The binding site on SsgA, a sporulation protein from actinomycetes, posed the problem of covering a largely hydrophobic surface built mostly from β-strands. Its leucine, valine and aromatic side chains offered plenty to bury but few charges to pair with, so a binder had to find its orientation mainly through shape and backbone hydrogen bonds.

The target sequence was: MESIRTAERELPVRLVLSFAASVSVPMRLHYAAHDPYAVRATFSPLGRQGTVEWVFSREVLAEGMTAHAGHGDIRVWPGVGAARDVLYIALSSPAGSALIEASLQDVRLFLDESQSVVPLGGESRQFDLDTEVAHLLAGG

The starting nanobody (VHH) sequence was: QLQLVESGGGLVQAGGSLRLSCTASGSTFSMGWFRQGPGKEREFVAYIATLFGFTYYADSVKGRFTISRDNAKNTLYLQMNSLKSEDTAVYYCAAIENPLDLNTVWGKGTRVTVSS

In silico complex, binder last:
Amino acid sequence: MESIRTAERELPVRLVLSFAASVSVPMRLHYAAHDPYAVRATFSPLGRQGTVEWVFSREVLAEGMTAHAGHGDIRVWPGVGAARDVLYIALSSPAGSALIEASLQDVRLFLDESQSVVPLGGESRQFDLDTEVAHLLAGG
Amino acid sequence: QLQLVESGGGLVQAGGSLRLSCTASGSTFSMGWFRQGPGKEREFVAYIATLFGFTYYADSVKGRFTISRDNAKNTLYLQMNSLKSEDTAVYYCAAIENPLDLNTVWGKGTRVTVSS
Repeated sequence: MESIRTAERELPVRLVLSFAASVSVPMRLHYAAHDPYAVRATFSPLGRQGTVEWVFSREVLAEGMTAHAGHGDIRVWPGVGAARDVLYIALSSPAGSALIEASLQDVRLFLDESQSVVPLGGESRQFDLDTEVAHLLAGG
Repeated sequence: QLQLVESGGGLVQAGGSLRLSCTASGSTFSMGWFRQGPGKEREFVAYIATLFGFTYYADSVKGRFTISRDNAKNTLYLQMNSLKSEDTAVYYCAAIENPLDLNTVWGKGTRVTVSS
């Protein structure tokens, strides 16, 4: 299977502790055409122990680039003023919560790459194309 | 208004141990420990990314201090072992209540004095 139907980008993010303190953690973003509504984020600690995967709605991530988006377990919004280069991502679950600062430009580049794979708003067409191919293979 | 209440400080001999607690009155997005020694600026001690299970420590406390969190009790802990006189400080719990404004809420602090 060809893997040209994916987009990936690894970037450092900061887990916020206070205005003056954060710790850096690598985040890898992954998008694939076969799951066109989702973005996968994998977080690694410093060192080699363990990774954590979190699945985002791509639409929420994209909306969060310009306004407050999301609810519940994922909220995304852009920084303002001195923080205008920052994208904030708040994650929560029964196990805990995190506040993440990411480069707005790095996330924008990833989202642009993901749109070359499947355009935003065109996700159902991607599903329809996959269905059409399956129909052709089955019908012969 | 979010309130943080620290406890567990006290006087201890070098080589001893203490466990600090910080109970939050409501939801938080970020929590950690800082300290301020006599005549020094406030410095980072430890952070826990409880959602991911990752911990991060200042180099000066690695291997001696352990941070943990009990989500059911909304309580952050700092286990301090092998204490040194250099660990003498007021220890502060810090949290961010609302990620939209990123204001840090500080506890009043709990004093740890390590005698030689």

Residues are numbered sequentially along each chain, not by an antibody scheme. All structures and binding effects described here were predicted by computation rather than measured at the bench. Each variant was built from and compared with the parent, the best design up to that point.

## Variant 1: Y56L

Y56L left predicted affinity about unchanged, and the starting design remained the parent. The binder's tyrosine had rested on target L15, V23 and V25, whereas leucine only grazed V23. Binder F34 and I96 also lost their packing against target L17. The contacts did not explain why these losses cost so little.

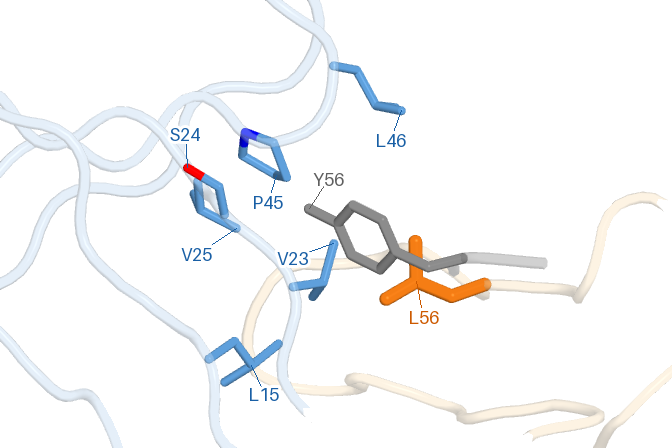
Y56L is shown by target L15, V23 and V25, with the old side chain gray, the new one orange and target residues blue. Throughout, dashed lines are the polar contacts of just the one model drawn; the text counts only contacts that most of the models share.

## Variant 2: F54S

F54S had a large positive predicted effect, and this variant became the parent. The phenylalanine had lain against target F43, P45 and V52. Serine kept only P45, which binder F52 now reached as well. One inference is that two neighboring rings had crowded this patch, and a small side chain let F52 settle more fully.

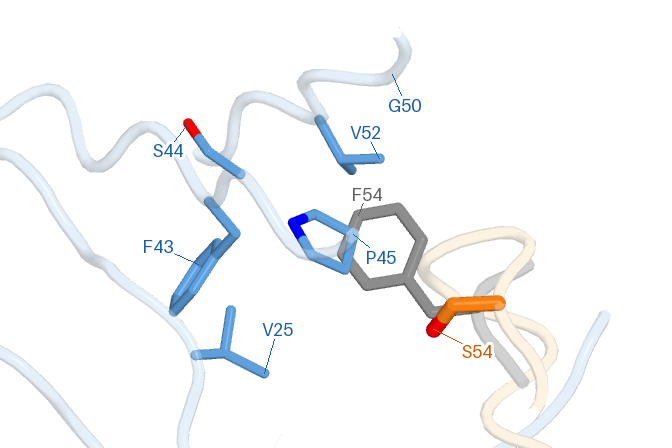
F54S is shown beside target F43, P45 and V52.

## Variant 3: Y56P

With Y56P, predicted affinity fell sharply. The parent's tyrosine had covered target L15 and V23, but the variant could not be placed reliably on the target. Since leucine had been tolerated here earlier, the likelier problem was proline itself, which lacks a backbone NH and can distort a strand.

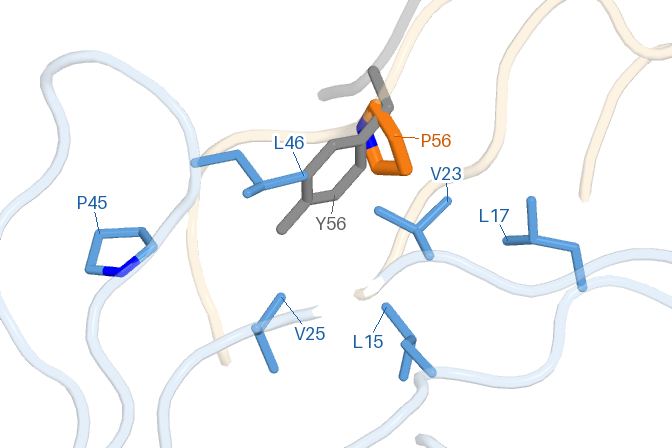
Y56P is shown near target L15, L17 and V23.

## Variant 4: S30T, A49P, P99L

Together, S30T, A49P and P99L had a strongly negative predicted effect. In the parent, binder S30 had brushed target V16 and L17, binder A49 had just reached target L15, and binder P99 had sat against target A90 and L99. No dependable binding arrangement emerged for the variant. Adding one proline and removing another may have reshaped two binding loops, though no mutation was isolated.

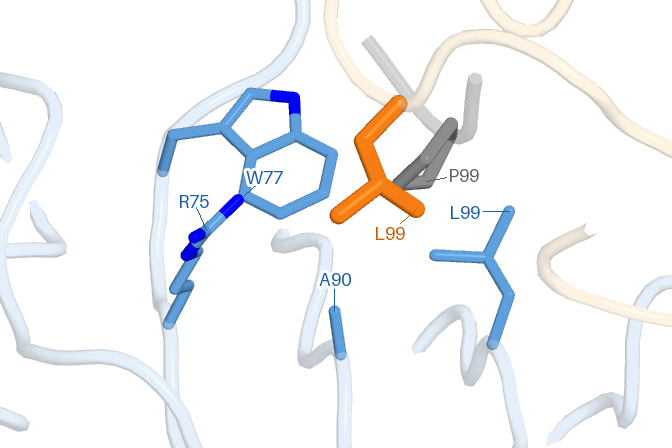
P99L is shown with target R75, W77, A90 and L99.

## Variant 5: F29T, I96L, N103S

F29T, I96L and N103S made predicted affinity fall steeply. Binder F29 had covered target A90, S97 and A98; threonine instead met A95 and G96 and hydrogen-bonded to the S97 backbone. Binder I96 had packed against target V16, L17 and S18, while leucine only skimmed V16 and L99. Binder position 103 made no steady contact either way.

Elsewhere, binder T104 lost its packing against target S18 and its hydrogen bond to the target F19 backbone. New contacts with target I100 and R75 apparently did not compensate.

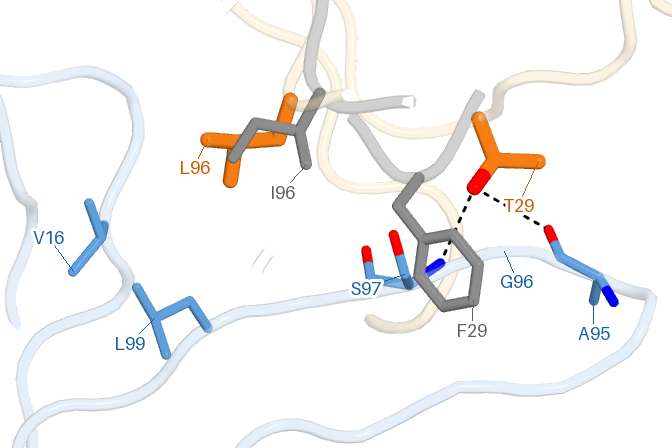
F29T and I96L are shown near target V16, A95, G96 and S97, with the old binder laid onto the new pose.

## Variant 6: F29T

For F29T alone, the predicted effect was large and negative. Threonine again traded the ring's contacts with target A90, S97 and A98 for A95 and G96. Binder S30 gained a hydrogen bond to the target S97 backbone, but binder F52 left target P45 and binder T104 lost its bond to target F19. In this parent, the ring seemed to help seat the wider interface.

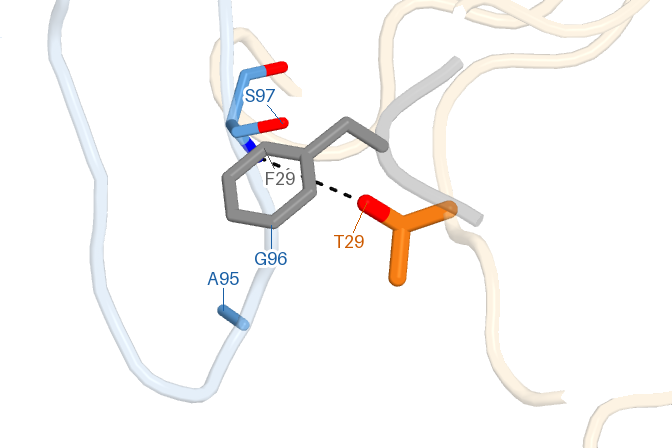
F29T is shown by target A95, G96 and S97, with the old binder laid onto the new pose.

## Variant 7: F29T, Y56L, I96L

When F29T, Y56L and I96L were combined, predicted affinity rose greatly. The variant became the parent, carrying these mutations along with F54S. The binder shifted, and its T29 lay against target S97 and A98 while its T28 formed a backbone-to-backbone hydrogen bond with target S97. Binder L56 met target L17 and V23 where tyrosine had met L15 and V23. Binder L96 kept target L17 and S18 but gave up V16.

Binder S30 and Y47 gained packing against target L17 and S18, respectively, while the framework residues F34 and F44 lost contacts. F29T alone had been harmful and Y56L neutral in the starting design, so the gain probably came from mutations cooperating in the new position.

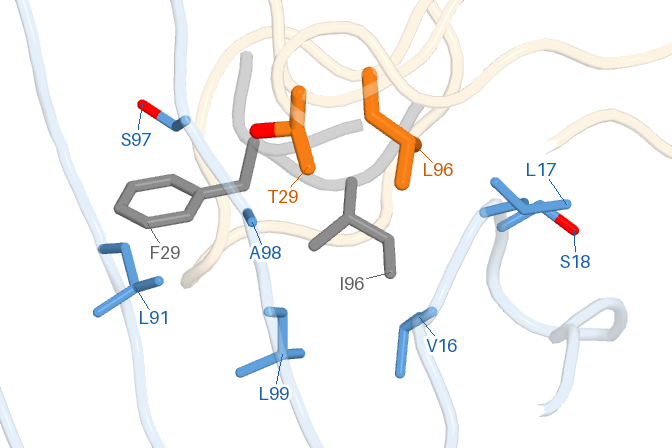
F29T and I96L are shown with target L17, S18, S97 and A98.

## Variant 8: S30D, Y47W, L51F

S30D, Y47W and L51F brought a large fall in predicted affinity. Binder S30 had packed against target L17 and hydrogen-bonded to its backbone; aspartate merely brushed target S97. The new tryptophan kept target L17 but lost the tyrosine's contacts with S18 and A21. The new phenylalanine reached target W54 and L91 and left A95.

The binder moved, and its T28 lost the backbone bond to target S97. The larger rings may have displaced it, although the aspartate could equally have been responsible.

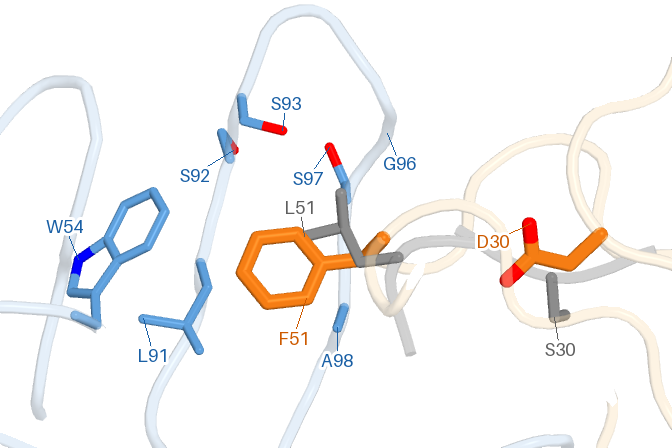
L51F and S30D are shown among target W54, L91, G96, S97 and A98.

## Variant 9: T29F

The reversion T29F was strongly negative in its predicted effect. Phenylalanine kept target S97 and A98 and added L99, but binder L51, L96 and P99 lost contact with target A95, L17 and S97, respectively. With leucines at binder positions 56 and 96, the ring apparently hindered close seating. The preference at position 29 was thus the opposite of that in variant 6.

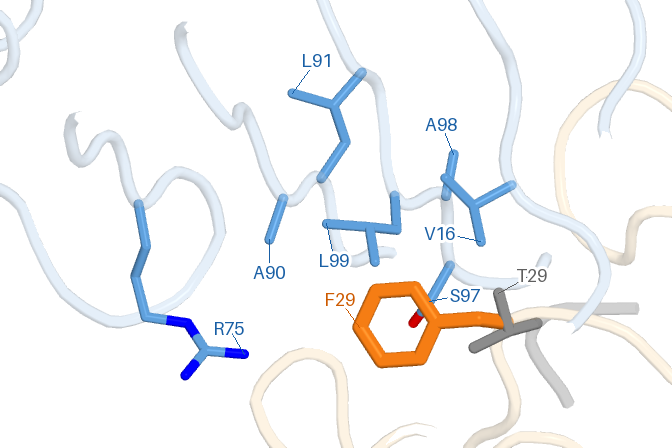
T29F is shown next to target S97, A98 and L99.

## Variant 10: L51S, L56W, L100E

After L51S, L56W and L100E, predicted affinity fell far below the parent's. Binder L51 had lain along target A95 to A98, binder L56 against target L17 and V23, and binder L100 against target W77. The variant's placement was too uncertain to assign contacts. Serine and glutamate plausibly removed useful hydrophobic surface, and tryptophan may have been too bulky, but these effects could not be separated.

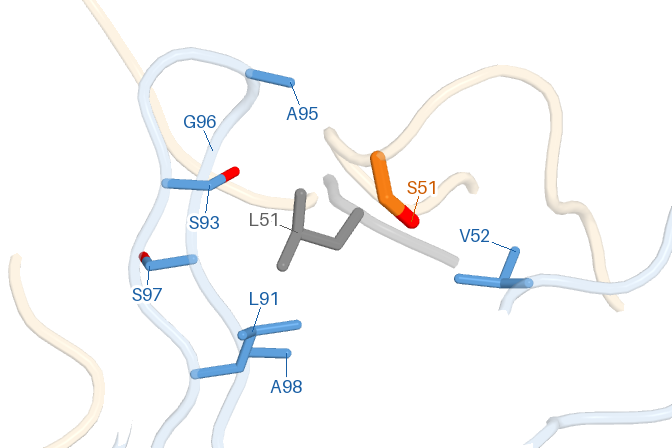
L51S is shown alongside target A95, G96, S97 and A98.

## Variant 11: I48L, L51K, G53L

I48L, L51K and G53L had a large negative predicted effect. Binder I48 and G53 had only lightly touched target L17 and L46, respectively, while binder L51 had covered target A95 to A98. No reliable complex was obtained. Burying a lysine charge is a possible cause, as is losing a glycine that may have helped the loop turn.

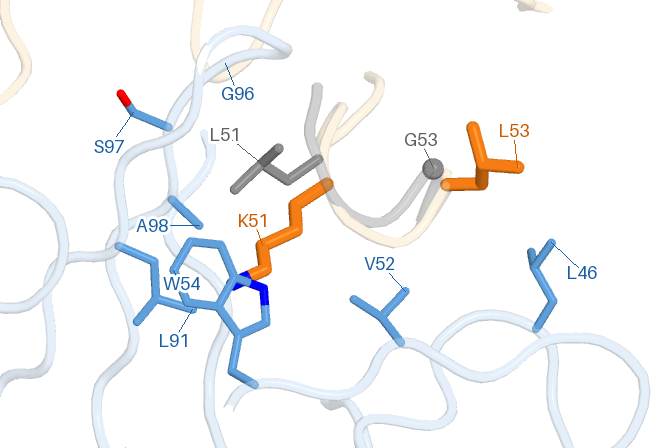
L51K and G53L are shown near target L46, W54, L91 and A98, with the variant laid onto the parent's pose.

## Variant 12: A49M

A49M caused predicted affinity to fall heavily. The binder's alanine had fitted against target L15, and with methionine the binder had no well-defined position. The space probably suited a methyl group and could not take a long side chain, even a hydrophobic one.

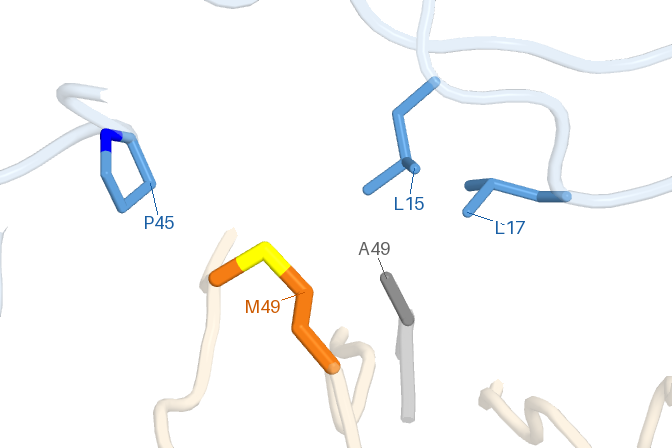
A49M is shown with target L15, L17 and P45.

## Variant 13: S30I, I48R, L56I

For S30I, I48R and L56I, the predicted effect was strongly negative. All the replaced residues had bordered target L17: binder S30 bonded to its backbone, L56 packed against it and I48 grazed it. The variant gave no trustworthy arrangement. Isoleucine cannot supply serine's side-chain hydrogen bond, and arginine may have disturbed the nanobody's own packing, but the cause remained unresolved.

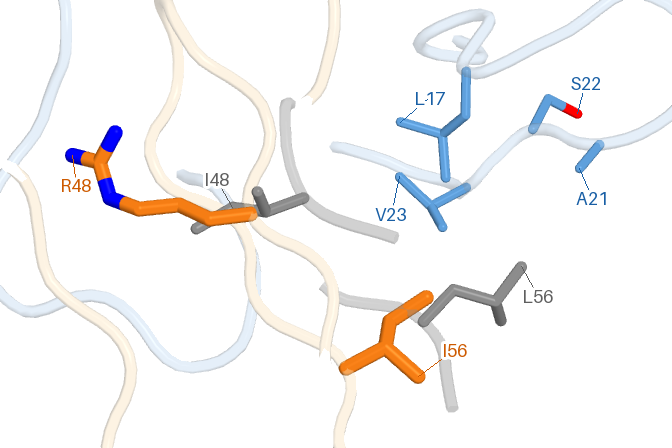
L56I and I48R are shown near target L17, A21 and V23.

## Variant 14: F52L, S54F, T55R

With F52L, S54F and T55R, predicted affinity fell a long way. Binder F52 had nestled among target L15, F43, P45, V52, L91 and I100, and leucine retained only L15 and F43. Phenylalanine at binder position 54 pressed against target L15, V25, F43 and P45, where serine had made only glancing contacts. Arginine lost the threonine's light touch on target V23.

The binder shifted, and its T28 and T29 lost their hold on target S97 and A98. A ring at position 54 seemed a poor substitute for one at 52.

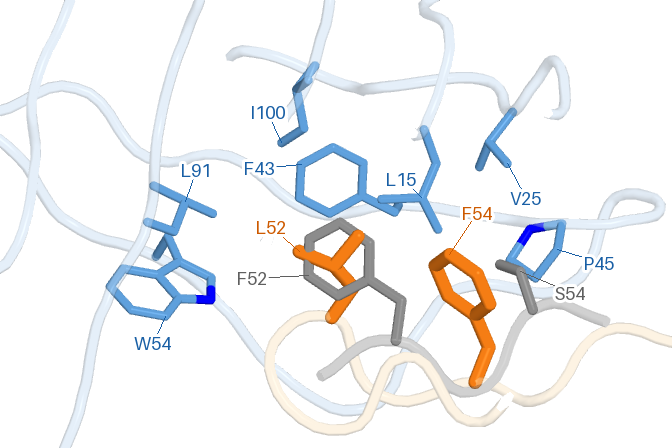
F52L and S54F are shown among target L15, F43, P45, L91 and I100.

## Variant 15: S54R

S54R alone produced a large negative predicted effect. The binder's serine had sat at the edge of target L15, V23, V25 and P45, and the arginine variant could not be positioned with confidence. A long, charged side chain likely fitted poorly beside this nonpolar patch. Together with variant 2, this suggested a preference for a small residue.

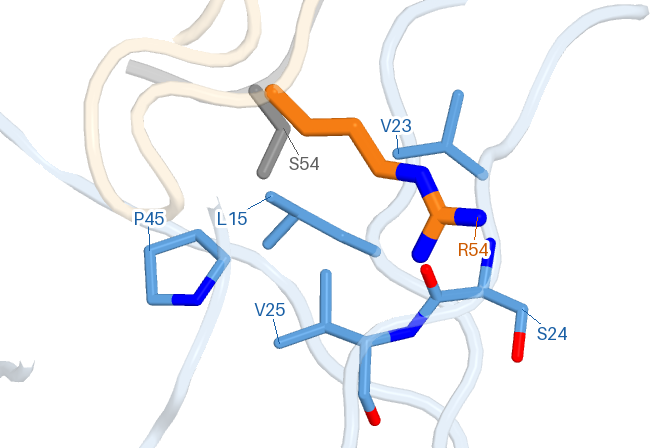
S54R is shown by target L15, V23, V25 and P45, with the variant laid onto the parent's pose.

## Variant 16: T28Y, T50A, G53S

T28Y, T50A and G53S led to a steep fall in predicted affinity. Binder position 28 kept its backbone bond to target S97, and binder position 50 still skimmed target A95 to S97. Serine lost the glycine's faint contact with target L46, and binder Y47 left target A21. These small changes did not explain so large an effect.

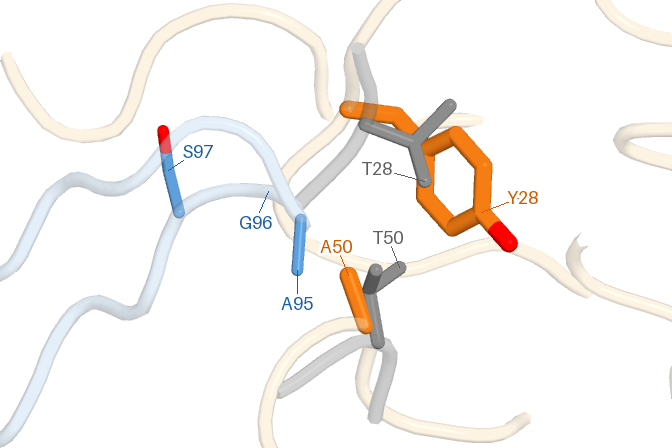
T28Y and T50A are shown beside target A95, G96 and S97.

## Variant 17: S27Q, T29S, S30D

The combination of S27Q, T29S and S30D had a strongly negative predicted effect. Binder S27 had grazed target G96 and S97, binder T29 had rested on target S97 and A98, and binder S30 had bonded to the target L17 backbone. The variant's binding mode was unresolved. As in variant 8, aspartate may have been unable to stand in for the serine hydroxyl, though S30D was never tested alone.

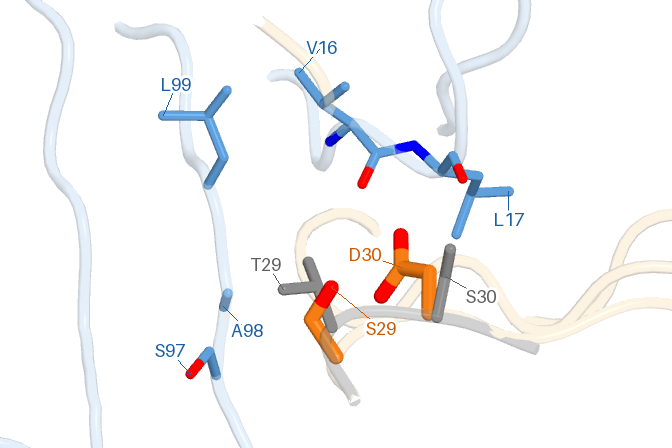
T29S and S30D are shown near target L17, S97 and A98, with the variant laid onto the parent's pose.

## Variant 18: F52L, S54F, T55S

F52L, S54F and T55S made predicted affinity fall sharply. As in variant 14, leucine kept only target L15 and F43, the new phenylalanine covered target L15, V25, F43 and P45, and binder position 55 lost its touch on target V23. The binder again shifted and lost its backbone bond to target S97. Since serine and arginine at position 55 fared alike, the shared F52L and S54F pair was the likelier cause.

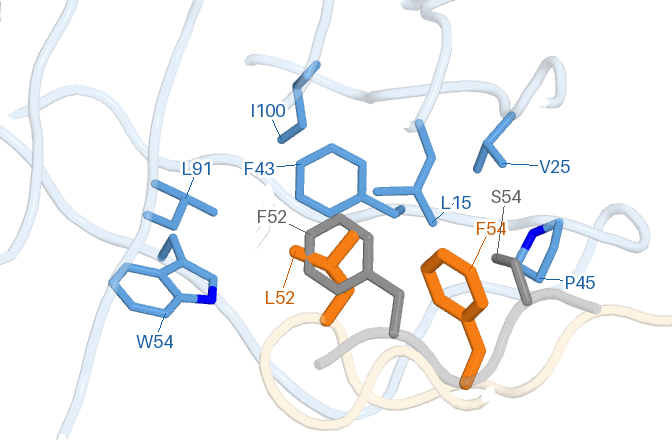
F52L and S54F are shown with target L15, V25, F43 and P45.

## The final design and what the target favored

The best design was variant 7, which carried F29T, F54S, Y56L and I96L. Its predicted affinity was far above that of the starting design, and its interface was modelled with confidence.

Its sequence was: QLQLVESGGGLVQAGGSLRLSCTASGSTTSMGWFRQGPGKEREFVAYIATLFGSTLYADSVKGRFTISRDNAKNTLYLQMNSLKSEDTAVYYCAALENPLDLNTVWGKGTRVTVSS

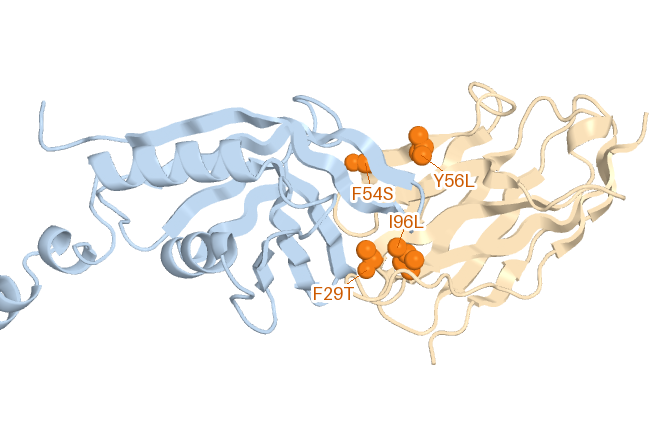
The final complex is shown with the target pale blue, the binder pale orange and the side chains that differ from the start as orange spheres.

The predictions favored a hydrophobic center held in register by hydrogen bonds to the target backbone. Aromatic binder F52 filled the patch around target F43, L91 and I100, with small residues nearby at binder positions 49 and 54. Binder Y47, L56 and L96 surrounded target L17, and binder S30 bonded to its backbone. Along target A95 to L99, binder T28 supplied a backbone bond while T29, L51 and P99 supplied packing. Binder L100 and L102 added nonpolar cover for target W77 and F19.

Threonine at binder position 29 was favored only alongside both L56 and L96. The predictions disfavored a long side chain at 49, a bulky one at 54 and proline at 56. On the weaker evidence of combined mutations, they also argued against shrinking F52, replacing S30 or G53, and putting polar or charged residues in place of L51 or L100.